Side-chain swaps in a minibinder against a YgjP-like metallopeptidase domain

The target was the YgjP-like metallopeptidase domain-containing protein from Eubacteriales.

Target sequence: MTYLQVQKGTDILPINIVSVDNRCVSFVVNADLSVSMKVPIGMSQEMAEKYIRINEEKIWQEYERSKKRNHQALPVTLELEDGRVQYYSGMLLPFMGNMNMELRVKYVSQGEETKLYVDKRPGGGHILTIRTENMNQRFIRYCVMRYYKKCAADIIARRTADFGNQMHLKFNHVQIANKKRNNRPALARLNYKNIEIKDQKTLWGSCNRKKSLSFDWRIIMLPVEIIDYIIVHELVHLKKMNHSSAFWTEVERVMPEYRECQNWLNKHGREYEIF

Starting minibinder: MDEWMKEILKLLKEFNEFLRKNSKNGDPEFYSVDFEALEEMDEEEQEEFYKELEELFREKKRQ

The predicted pose of the binder on its target:
């Protein structure tokens, strides 16, 4: 599979090519803000590039719309009891900044083992079905938390690895561009031992002295840019344990807009304590 | 632009607007057509393409 891209000034937006069994071309902005292009089986790269050029402005427009939508906070219409969300069959829950995870709870006869199923939602997102004899809210919350932890473990690990590589590549790119000055690239790799997803109520992420990264399971509910900010913040701790000016210089190098993410978390982060 | 091409453009615009309105909590998708390639089709190919487009849009609306 060949990856293509669309460019606007110095900004580059990668486009993932997906072959489909029909004659139509379409573009999708995914929940993680990646862009996929669905093309007929056997379409040439030249033809795919033509479609990208034809649609360049629309692709950017839809990407920016999705990016803005991903910064929205939780809707105020979630039903609470004693400060905690009330889980019910049919409700929508947050996933990577969108209300697109549908919960279904189905009662089963006594003695049947609790089972969880995951399906795709039409139009995007997932359906989590819990088949159980136990309709207690605490138990349903536990099942939901376990599913979110599984999703977070996969997605956070993948995005953490990607940022580690990106941070290394950006640093090496600057050194290559200045090769006449004979500067060696910084070889300090962002090496971490493991990633743990847990219920850590007071912190979205942490990094211990053994270079283990830890994230609260609710992180996967947040807008993608906020998730990325939390990941980058913890990755920089592998080099700089204190929140010095040098620390923030490294964060800004990777995410120039990090202050907007800080402001968002200060304003909205505690809203997620209801889960 | 001939009348046939105007019909395709209208159908495409209407469908992409439907997808946009119905993707509030999903992944937004939009379809594209290469009108230069369409101009090179004969009448049978054009009719076939139009029918395929209608069928695809009908299926997507059911979702």
């Amino acid at each position: 599979m060949t990856y293509l891209q669309v460019q606007k000034g110095t900004d580059i937006l990668p486009i993932n090519i997906v072959s489909v069994d029909n004659r139509c071309v379409s573009f999708v902005v995914n929940a993680d803000l990646s862009v996929s292009m669905k093309v007929p089986i056997g379409m040439s790269q030249e033809m795919a590039e033509k479609y990208i050029r034809i649609n360049e402005e629309k692709i950017w427009q839809e990407y920016e719309r999705s990016k803005k939508r991903n910064h929205q906070a939780l809707p105020v219409t979630l039903e609470l009891e004693d400060g905690r969300v009330q889980y019910y069959s049919g409700m929508l829950l947050p996933f990577m900044g969108n209300m697109n995870m549908e919960l279904r709870v189905k009662y089963v006869s006594q003695g049947e083992e609790t089972k969880l199923y995951v399906d795709k939602r039409p139009g995007g997102g997932h359906i989590l079905t819990i088949r159980t004899e136990n309709m207690n809210q605490r138990f349903i919350r536990y099942c939901v938390m376990r599913y979110y932890k599984k999703c977070a473990a996969d997605i956070i690990a993948r995005r953490t690895a990607d940022f580690g590589n990106q941070m290394h590549l950006k640093f090496n790119h600057v050194q290559i561009a200045n090769k006449k000055r004979n500067n060696r690239p910084a070889l300090a790799r962002l090496n971490y031992k493991n990633i743990e997803i847990k219920d850590q109520k007071t912190l979205w992420g942490s990094c211990n002295r053994k270079k283990s990264l830890s994230f609260d399971w609710r992180i996967i509910m947040l807008p993608v840019e906020i998730i990325d900010y939390i990941i980058v913040h913890e990755l920089v701790h592998l080099k700089k344990m204190n929140h010095s000016s040098a620390f923030w210089t490294e964060v800004e190098r990777v995410m120039p807009e990090y202050r907007e993410c800080q402001n968002w978390l200060n304003k909205h982060g505690r809203e997620y304590e209801i889960f | 632009m001939d009348e046939w091409m105007k019909e395709i453009l209208k159908l495409l615009k209407e469908f992409n607007e439907f997808l946009r309105k119905n993707s509030k909590n999903g992944d937004p998708e939009f379809y594209s057509v290469d009108f230069e390639a369409l101009e090179e089709m004969d009448e049978e190919e054009q009719e076939e393409f139009y029918k395929e487009l209608e069928e695809l849009f009908r299926e997507k609306k059911r979702q």

All structures and binding effects described here were computed, and experiments might show something different.

The first variant combined E29N, S32M and D34A in the binder. Glu29 had formed a salt bridge with the target's Lys38, Ser32 a hydrogen bond with its Asn55, and Asp34 a salt bridge with its Lys50. Binding was flagged as probably looser than in the starting design. No reliable complex emerged, perhaps because two favorable charge pairs had been removed together.

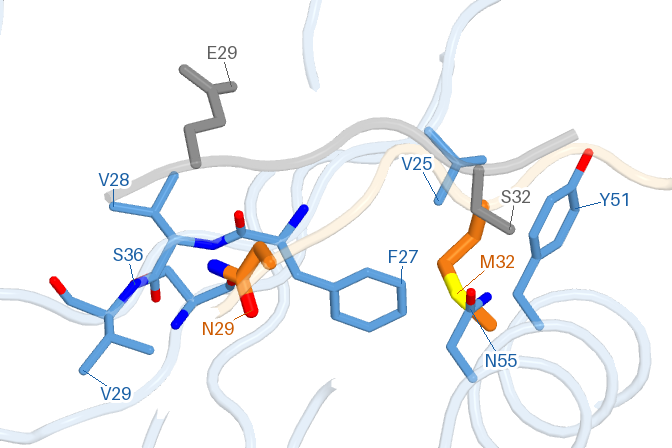
S32M and E29N on the earlier pose near target Phe27, Val28 and Tyr51, with old side chains gray, new ones orange and target residues blue. Only one of the repeated predictions is pictured each time, with dashes for its possible hydrogen bonds; a bond that most other predictions lack is treated as absent in the text.

F30M, E36Y and E48L came next. The binder's Phe30 had rested against the target's Phe27, Asn55, Lys58, Ile59 and Glu62, while Glu36 paired with target Lys50 and Glu48 grazed target Arg23. The swaps were predicted to weaken binding. The pose was uncertain, but flexible methionine may have been a poor substitute for a broad ring.

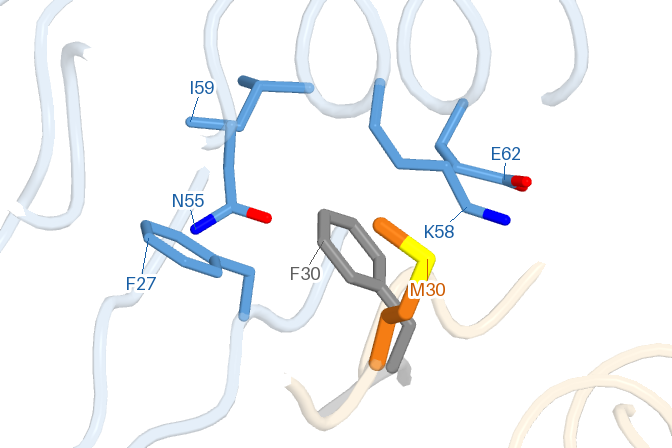
F30M on the earlier pose, with target Phe27, Lys58 and Ile59.

In D27Q, Y31I and E52M, the binder's Asp27 had hydrogen-bonded to the backbone of target Ala31, Tyr31 had lain against target Cys24 and Ser26, and Glu52 had paired with target Arg23. The combination hurt predicted binding. The binder could not be placed with confidence, and no single swap could be blamed.

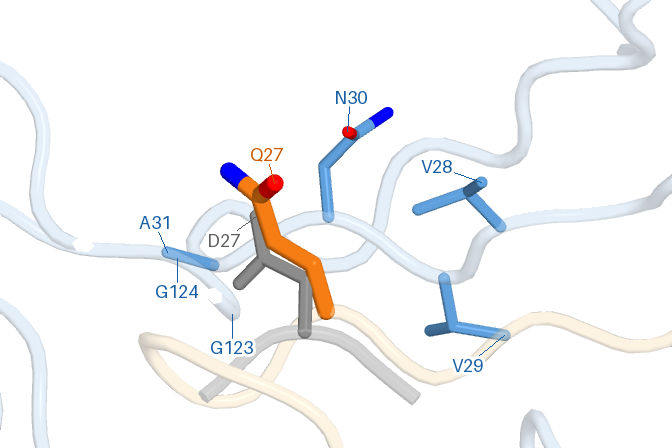
D27Q on the earlier pose, with target Asn30, Ala31 and Gly123.

R20Q, Y31T and S32W replaced the binder's Arg20, which lay against the like-charged target Arg65, along with Tyr31 by target Cys24 and Ser32 by target Tyr51. Introducing them brought a decline in computed binding, without a dependable pose. Tryptophan may have been too bulky for the space serine had occupied.

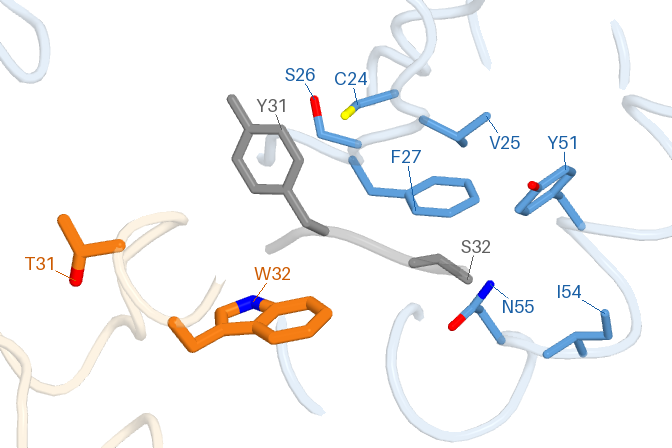
S32W and Y31T on the earlier pose, with target Cys24, Ser26 and Tyr51.

R20W and F30Q changed the binder's helical arginine beside target Arg65 and its strand phenylalanine beside target Phe27 and Ile59. This variant was probably looser than the starting design, by prediction. Its placement was unresolved, although polar glutamine would plausibly suit those nonpolar neighbors poorly.

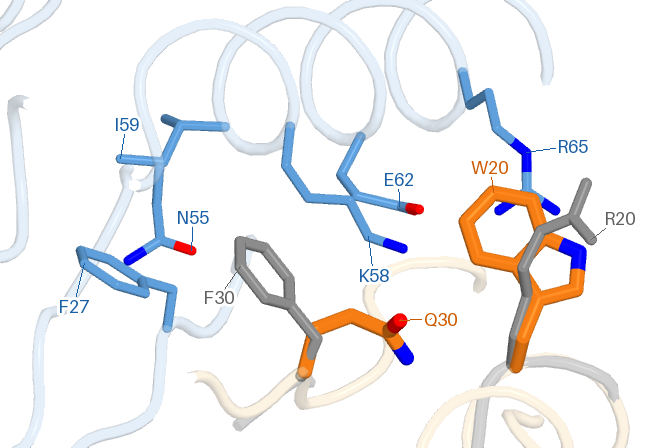
F30Q and R20W on the earlier pose, with target Phe27, Ile59 and Arg65.

E29G and E36V removed the binder's acidic partners for target Lys38 and Lys50. The pair weakened modelled binding, and no trustworthy pose was found. Besides the loss of charge, glycine's flexibility may have unsettled the binder strand that ran alongside the target's own.

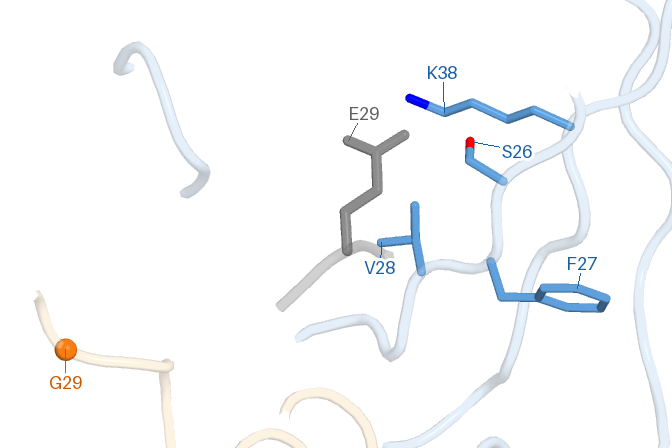
E29G on the earlier pose, with target Ser26, Val28 and Lys38.

N25Y and Y31H altered the binder's loop residue Asn25, which only brushed the target, and Tyr31, which covered target Cys24 and Ser26. They were predicted to hurt binding. The complex was again ill-defined, leaving the cause open, and the starting design remained the best so far.

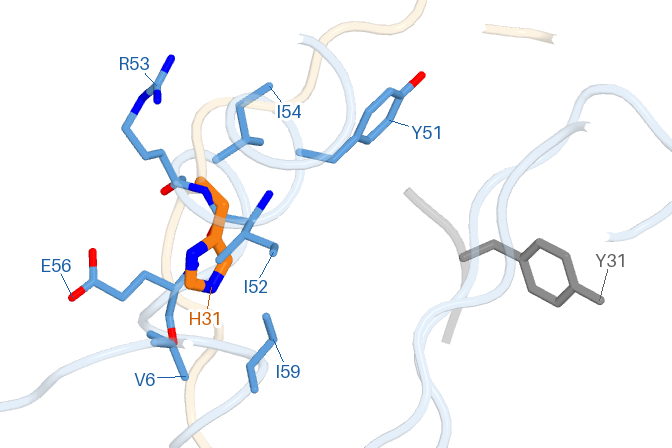
Y31H on the earlier pose, with target Tyr51, Ile52 and Arg53 among the residues drawn.

D27N and F49Y were both conservative swaps. The binder's Asp27 had sat by target Asn30 and Ala31, and Phe49, in its third helix, had scarcely reached target Arg23. Introducing them gave a large improvement in predicted binding, and both were carried forward. Asn27 hydrogen-bonded to target Ser66 and Arg69, and Tyr49 settled against target Arg23, although binder Pro28 lost its backbone bond to target Val29. An amide can donate as well as accept hydrogen bonds, which may have suited the loop, but the two swaps were never separated.

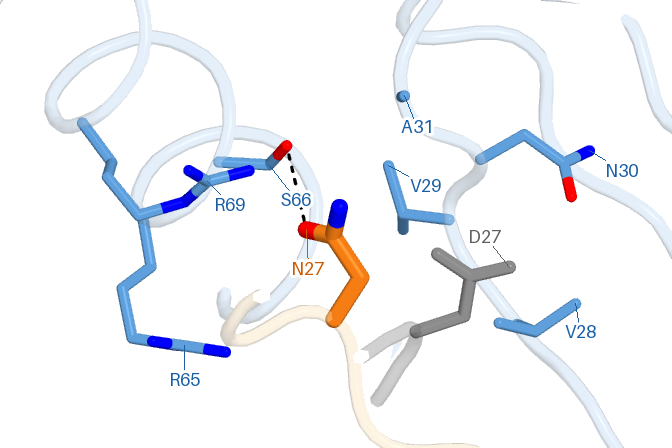
D27N with target Asn30, Ala31, Ser66 and Arg69.

P28V, S32V and E43P were made on this new design. The binder's Pro28 now made only glancing contact, Ser32 lay by target Tyr51 and Asn55, and Glu43 had no lasting partner. The variant was flagged as probably tighter and became the best design so far. Val28 restored the backbone bond to target Val29, while Val32 kept its own to target Val25 and nestled among target Val25, Phe27, Tyr51 and Asn55. Pro43 stayed clear of the interface, and binder Asn27 traded target Arg69 for the Ala31 backbone. Valine favors strands and, unlike proline, has a backbone NH, so better strand pairing and nonpolar burial were plausible shared causes.

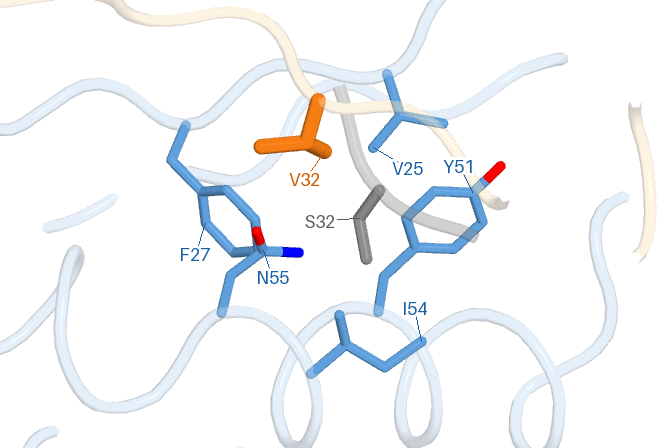
S32V with target Val25, Phe27, Tyr51 and Asn55.

F30Y and E52K altered the binder's ring beside target Phe27 and Ile59 and its salt bridge to target Arg23. They were predicted to weaken binding greatly. Tyr30 hydrogen-bonded to the backbone of target Ile59 but no longer rested against that residue, and Lys52 put a positive charge next to target Arg23. Repulsion, a hydroxyl in a nonpolar site, or both could have been responsible.

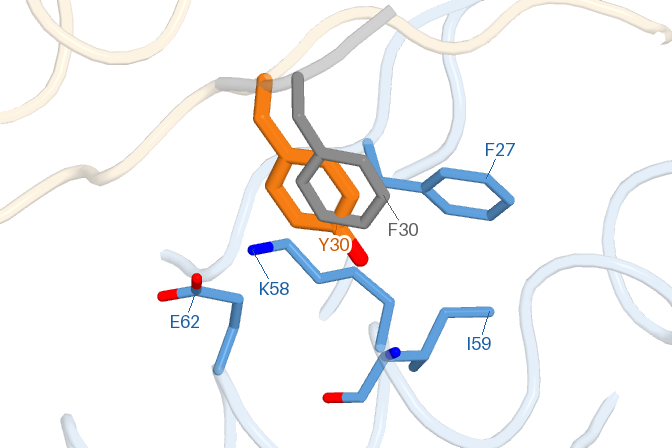
F30Y with target Phe27, Lys58, Ile59 and Glu62.

K13E, N25D and D42T followed. The binder's Lys13 and Asp42 had no persistent contacts, whereas Asn25 now bonded through its backbone to target Lys267. The swaps hurt computed binding badly. The binder shifted, none of the new residues engaged the target steadily, and binder Arg20 lost its salt bridge to target Glu62. The contacts did not reveal what drove the shift.

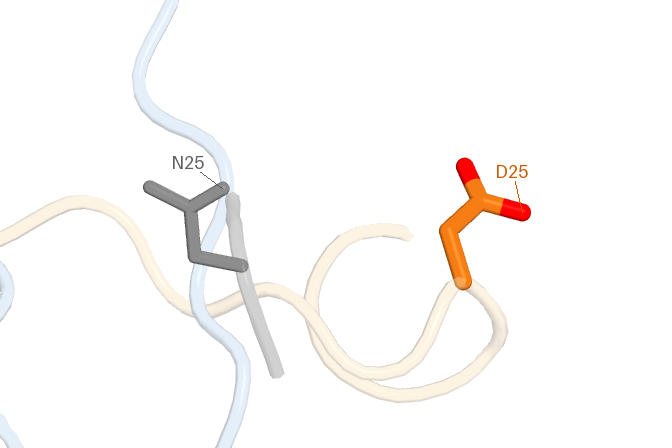
N25D with the old binder laid onto the new pose, and no target residue near enough to draw.

V28A and F30W changed the binder's strand, where Val28 paired with target Val29 and Phe30 lay against target Phe27, Lys58, Ile59 and Glu62. Introducing them produced essentially no shift in predicted binding, and they were not kept. Ala28 preserved the backbone bond, and Trp30 retained the ring's contacts while also reaching target Val29. The site apparently had room for a larger aromatic, unless the two effects cancelled.

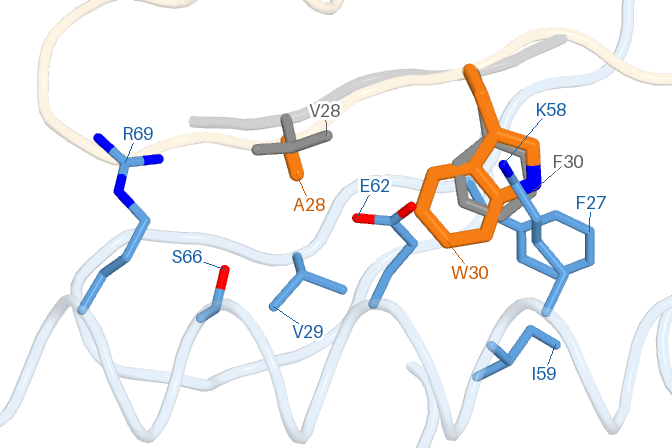
F30W and V28A with target Phe27, Val29, Ile59 and Glu62.

K21M, N27F and E36P replaced the binder's Lys21, at the fringe of target Arg259, Asn27, bonded to the target's Ala31 backbone, and Glu36, paired with target Lys50. Binding was flagged as probably far looser than in the best design so far, and no firm pose was obtained. Phenylalanine could not supply the amide's hydrogen bond, and proline removed a charge and may have distorted the second helix.

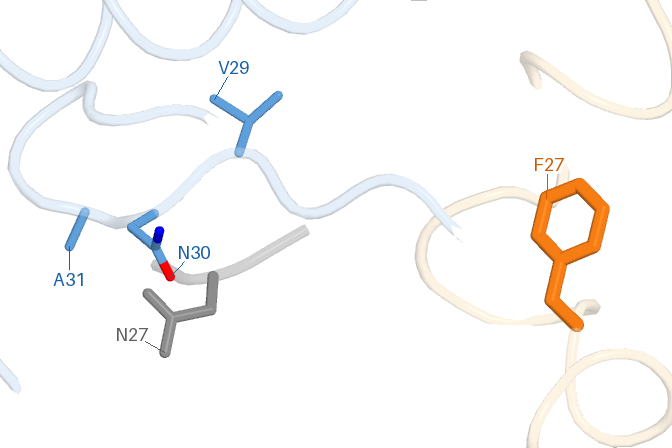
N27F on the earlier pose, with target Val29, Asn30 and Ala31.

E29S and L53Q removed the binder glutamate that engaged target Ser26, Val28 and Lys38, and a leucine that touched target Cys24. They sharply weakened modelled binding, leaving the pose in doubt. Serine was presumably too short to replace glutamate and lacked its charge, while glutamine made a nonpolar contact polar.

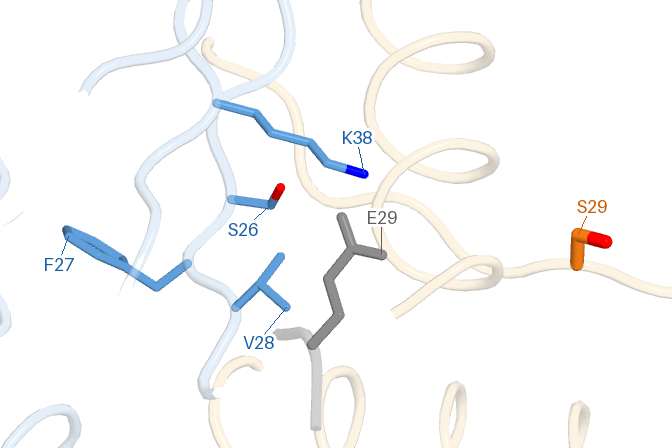
E29S on the earlier pose, with target Ser26, Val28 and Lys38.

F30L, D34N and E48R changed the binder's central ring and the acids then paired with target Lys50 and Arg23. The combination hurt predicted binding. Leu30 still met target Phe27 and Glu62 but lost Lys58 and Ile59, Asn34 touched target Tyr51 and Ile54 without a salt bridge, and Arg48 faced the like charge of target Arg23. Reduced coverage and poorer charge matching probably both mattered.

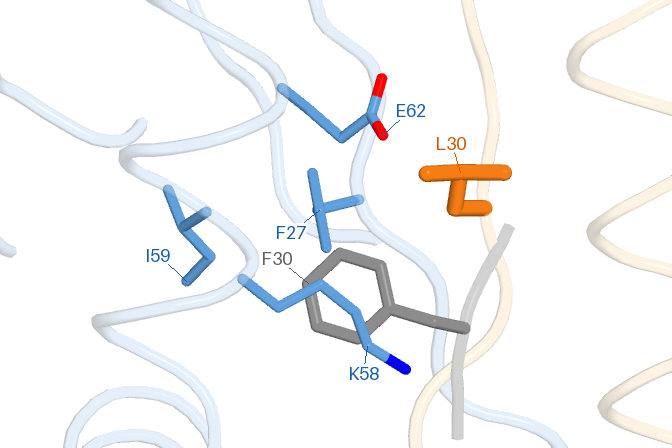
F30L with target Phe27, Lys58, Ile59 and Glu62.

N25E, V28L and Y31H involved the binder's Asn25 and Val28, whose backbones bonded to target Lys267 and Val29, and Tyr31 over target Cys24 and Ser26. Introducing them brought a steep decline in computed binding. No convincing complex was available to explain it, though both an acid at position 25 and histidine at 31 had appeared in earlier losing variants.

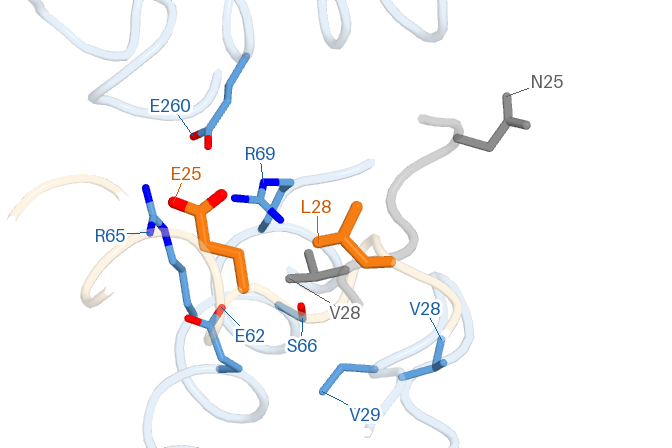
V28L and N25E on the earlier pose, with target Val29, Glu62 and Glu260.

R20H, F30Q and Y49S replaced the binder's Arg20, by then salt-bridged to target Glu62 and Glu260, Phe30 beside target Phe27, and Tyr49, now against target Cys24. The prediction was for far looser binding than in the best design so far, with no settled pose. Mostly neutral histidine would be unlikely to sustain the salt bridges, and two aromatic contacts were given up as well.

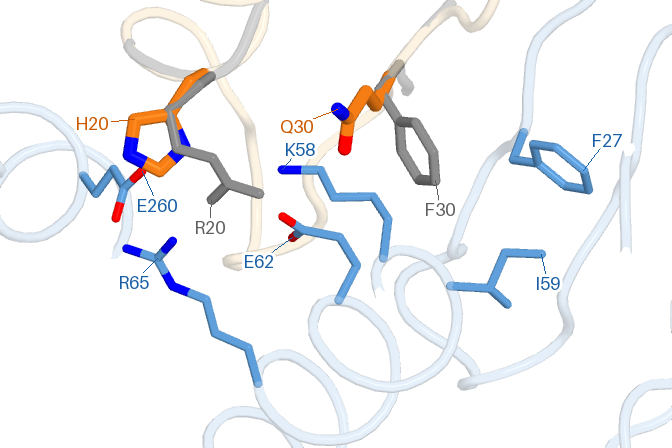
F30Q and R20H on the earlier pose, with target Phe27, Glu62 and Glu260.

S23P and Y31W changed the binder's Ser23, which skimmed target Asn263, and Tyr31, against target Cys24 and Ser26. They were predicted to weaken binding. Trp31 kept the same neighbors, Pro23 made no stable contact, and binder Arg20 lost its bridge to target Glu62. A stiffer loop or the bulkier ring may have nudged the first helix.

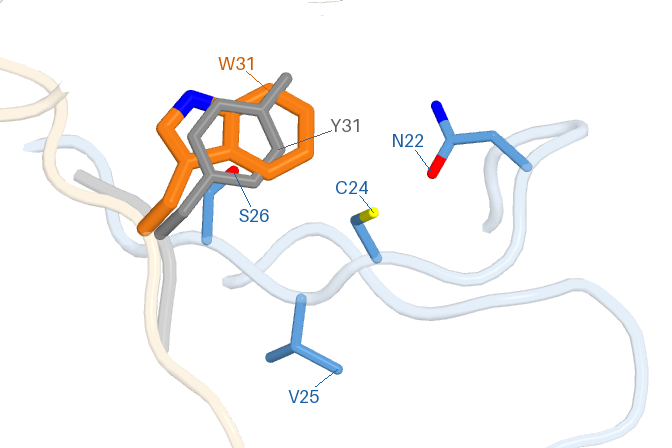
Y31W with the old binder laid onto the new pose, beside target Cys24 and Ser26.

The best design overall carried D27N, P28V, S32V, E43P and F49Y. It was predicted to bind far better than the start, with a confidently modelled interface.

Final minibinder: MDEWMKEILKLLKEFNEFLRKNSKNGNVEFYVVDFEALEEMDPEEQEEYYKELEELFREKKRQ

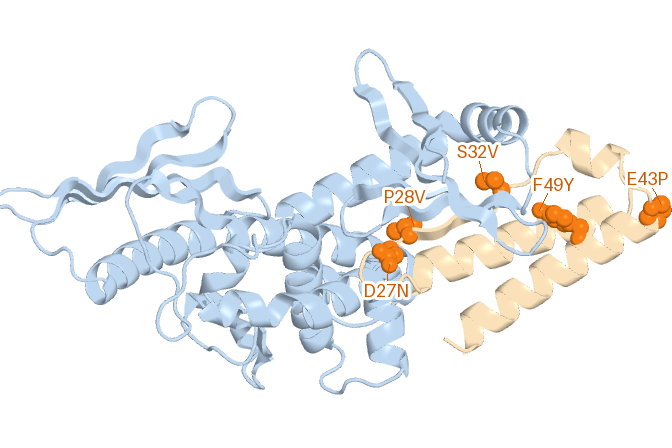
The final complex, with the target pale blue, the binder pale orange and side chains that differ from the start as orange spheres.

The predictions favored a binder strand at positions 28 to 32, paired through its backbone with target Val25, Phe27 and Val29. Along it they favored a residue with a free backbone NH at 28, glutamate at 29 for target Lys38, phenylalanine or possibly tryptophan at 30 against target Phe27 and Ile59, tyrosine at 31, and a compact nonpolar residue such as valine at 32. Around the strand, the preferred design had asparagine at 25 and 27, Arg20 facing target Glu62 and Glu260, acids at 34 and 36 for target Lys50 and at 48 and 52 for target Arg23, and Tyr49, Leu53 and Leu56 covering target Cys24.

Variants fared worse in the predictions when they removed those acids, put positive charge near target Arg23, made position 30 polar or nonaromatic, enlarged 27 or 32 substantially, replaced binder Tyr31, or placed an acid at 25. Because every variant combined several swaps, these preferences remain inferences about the individual positions.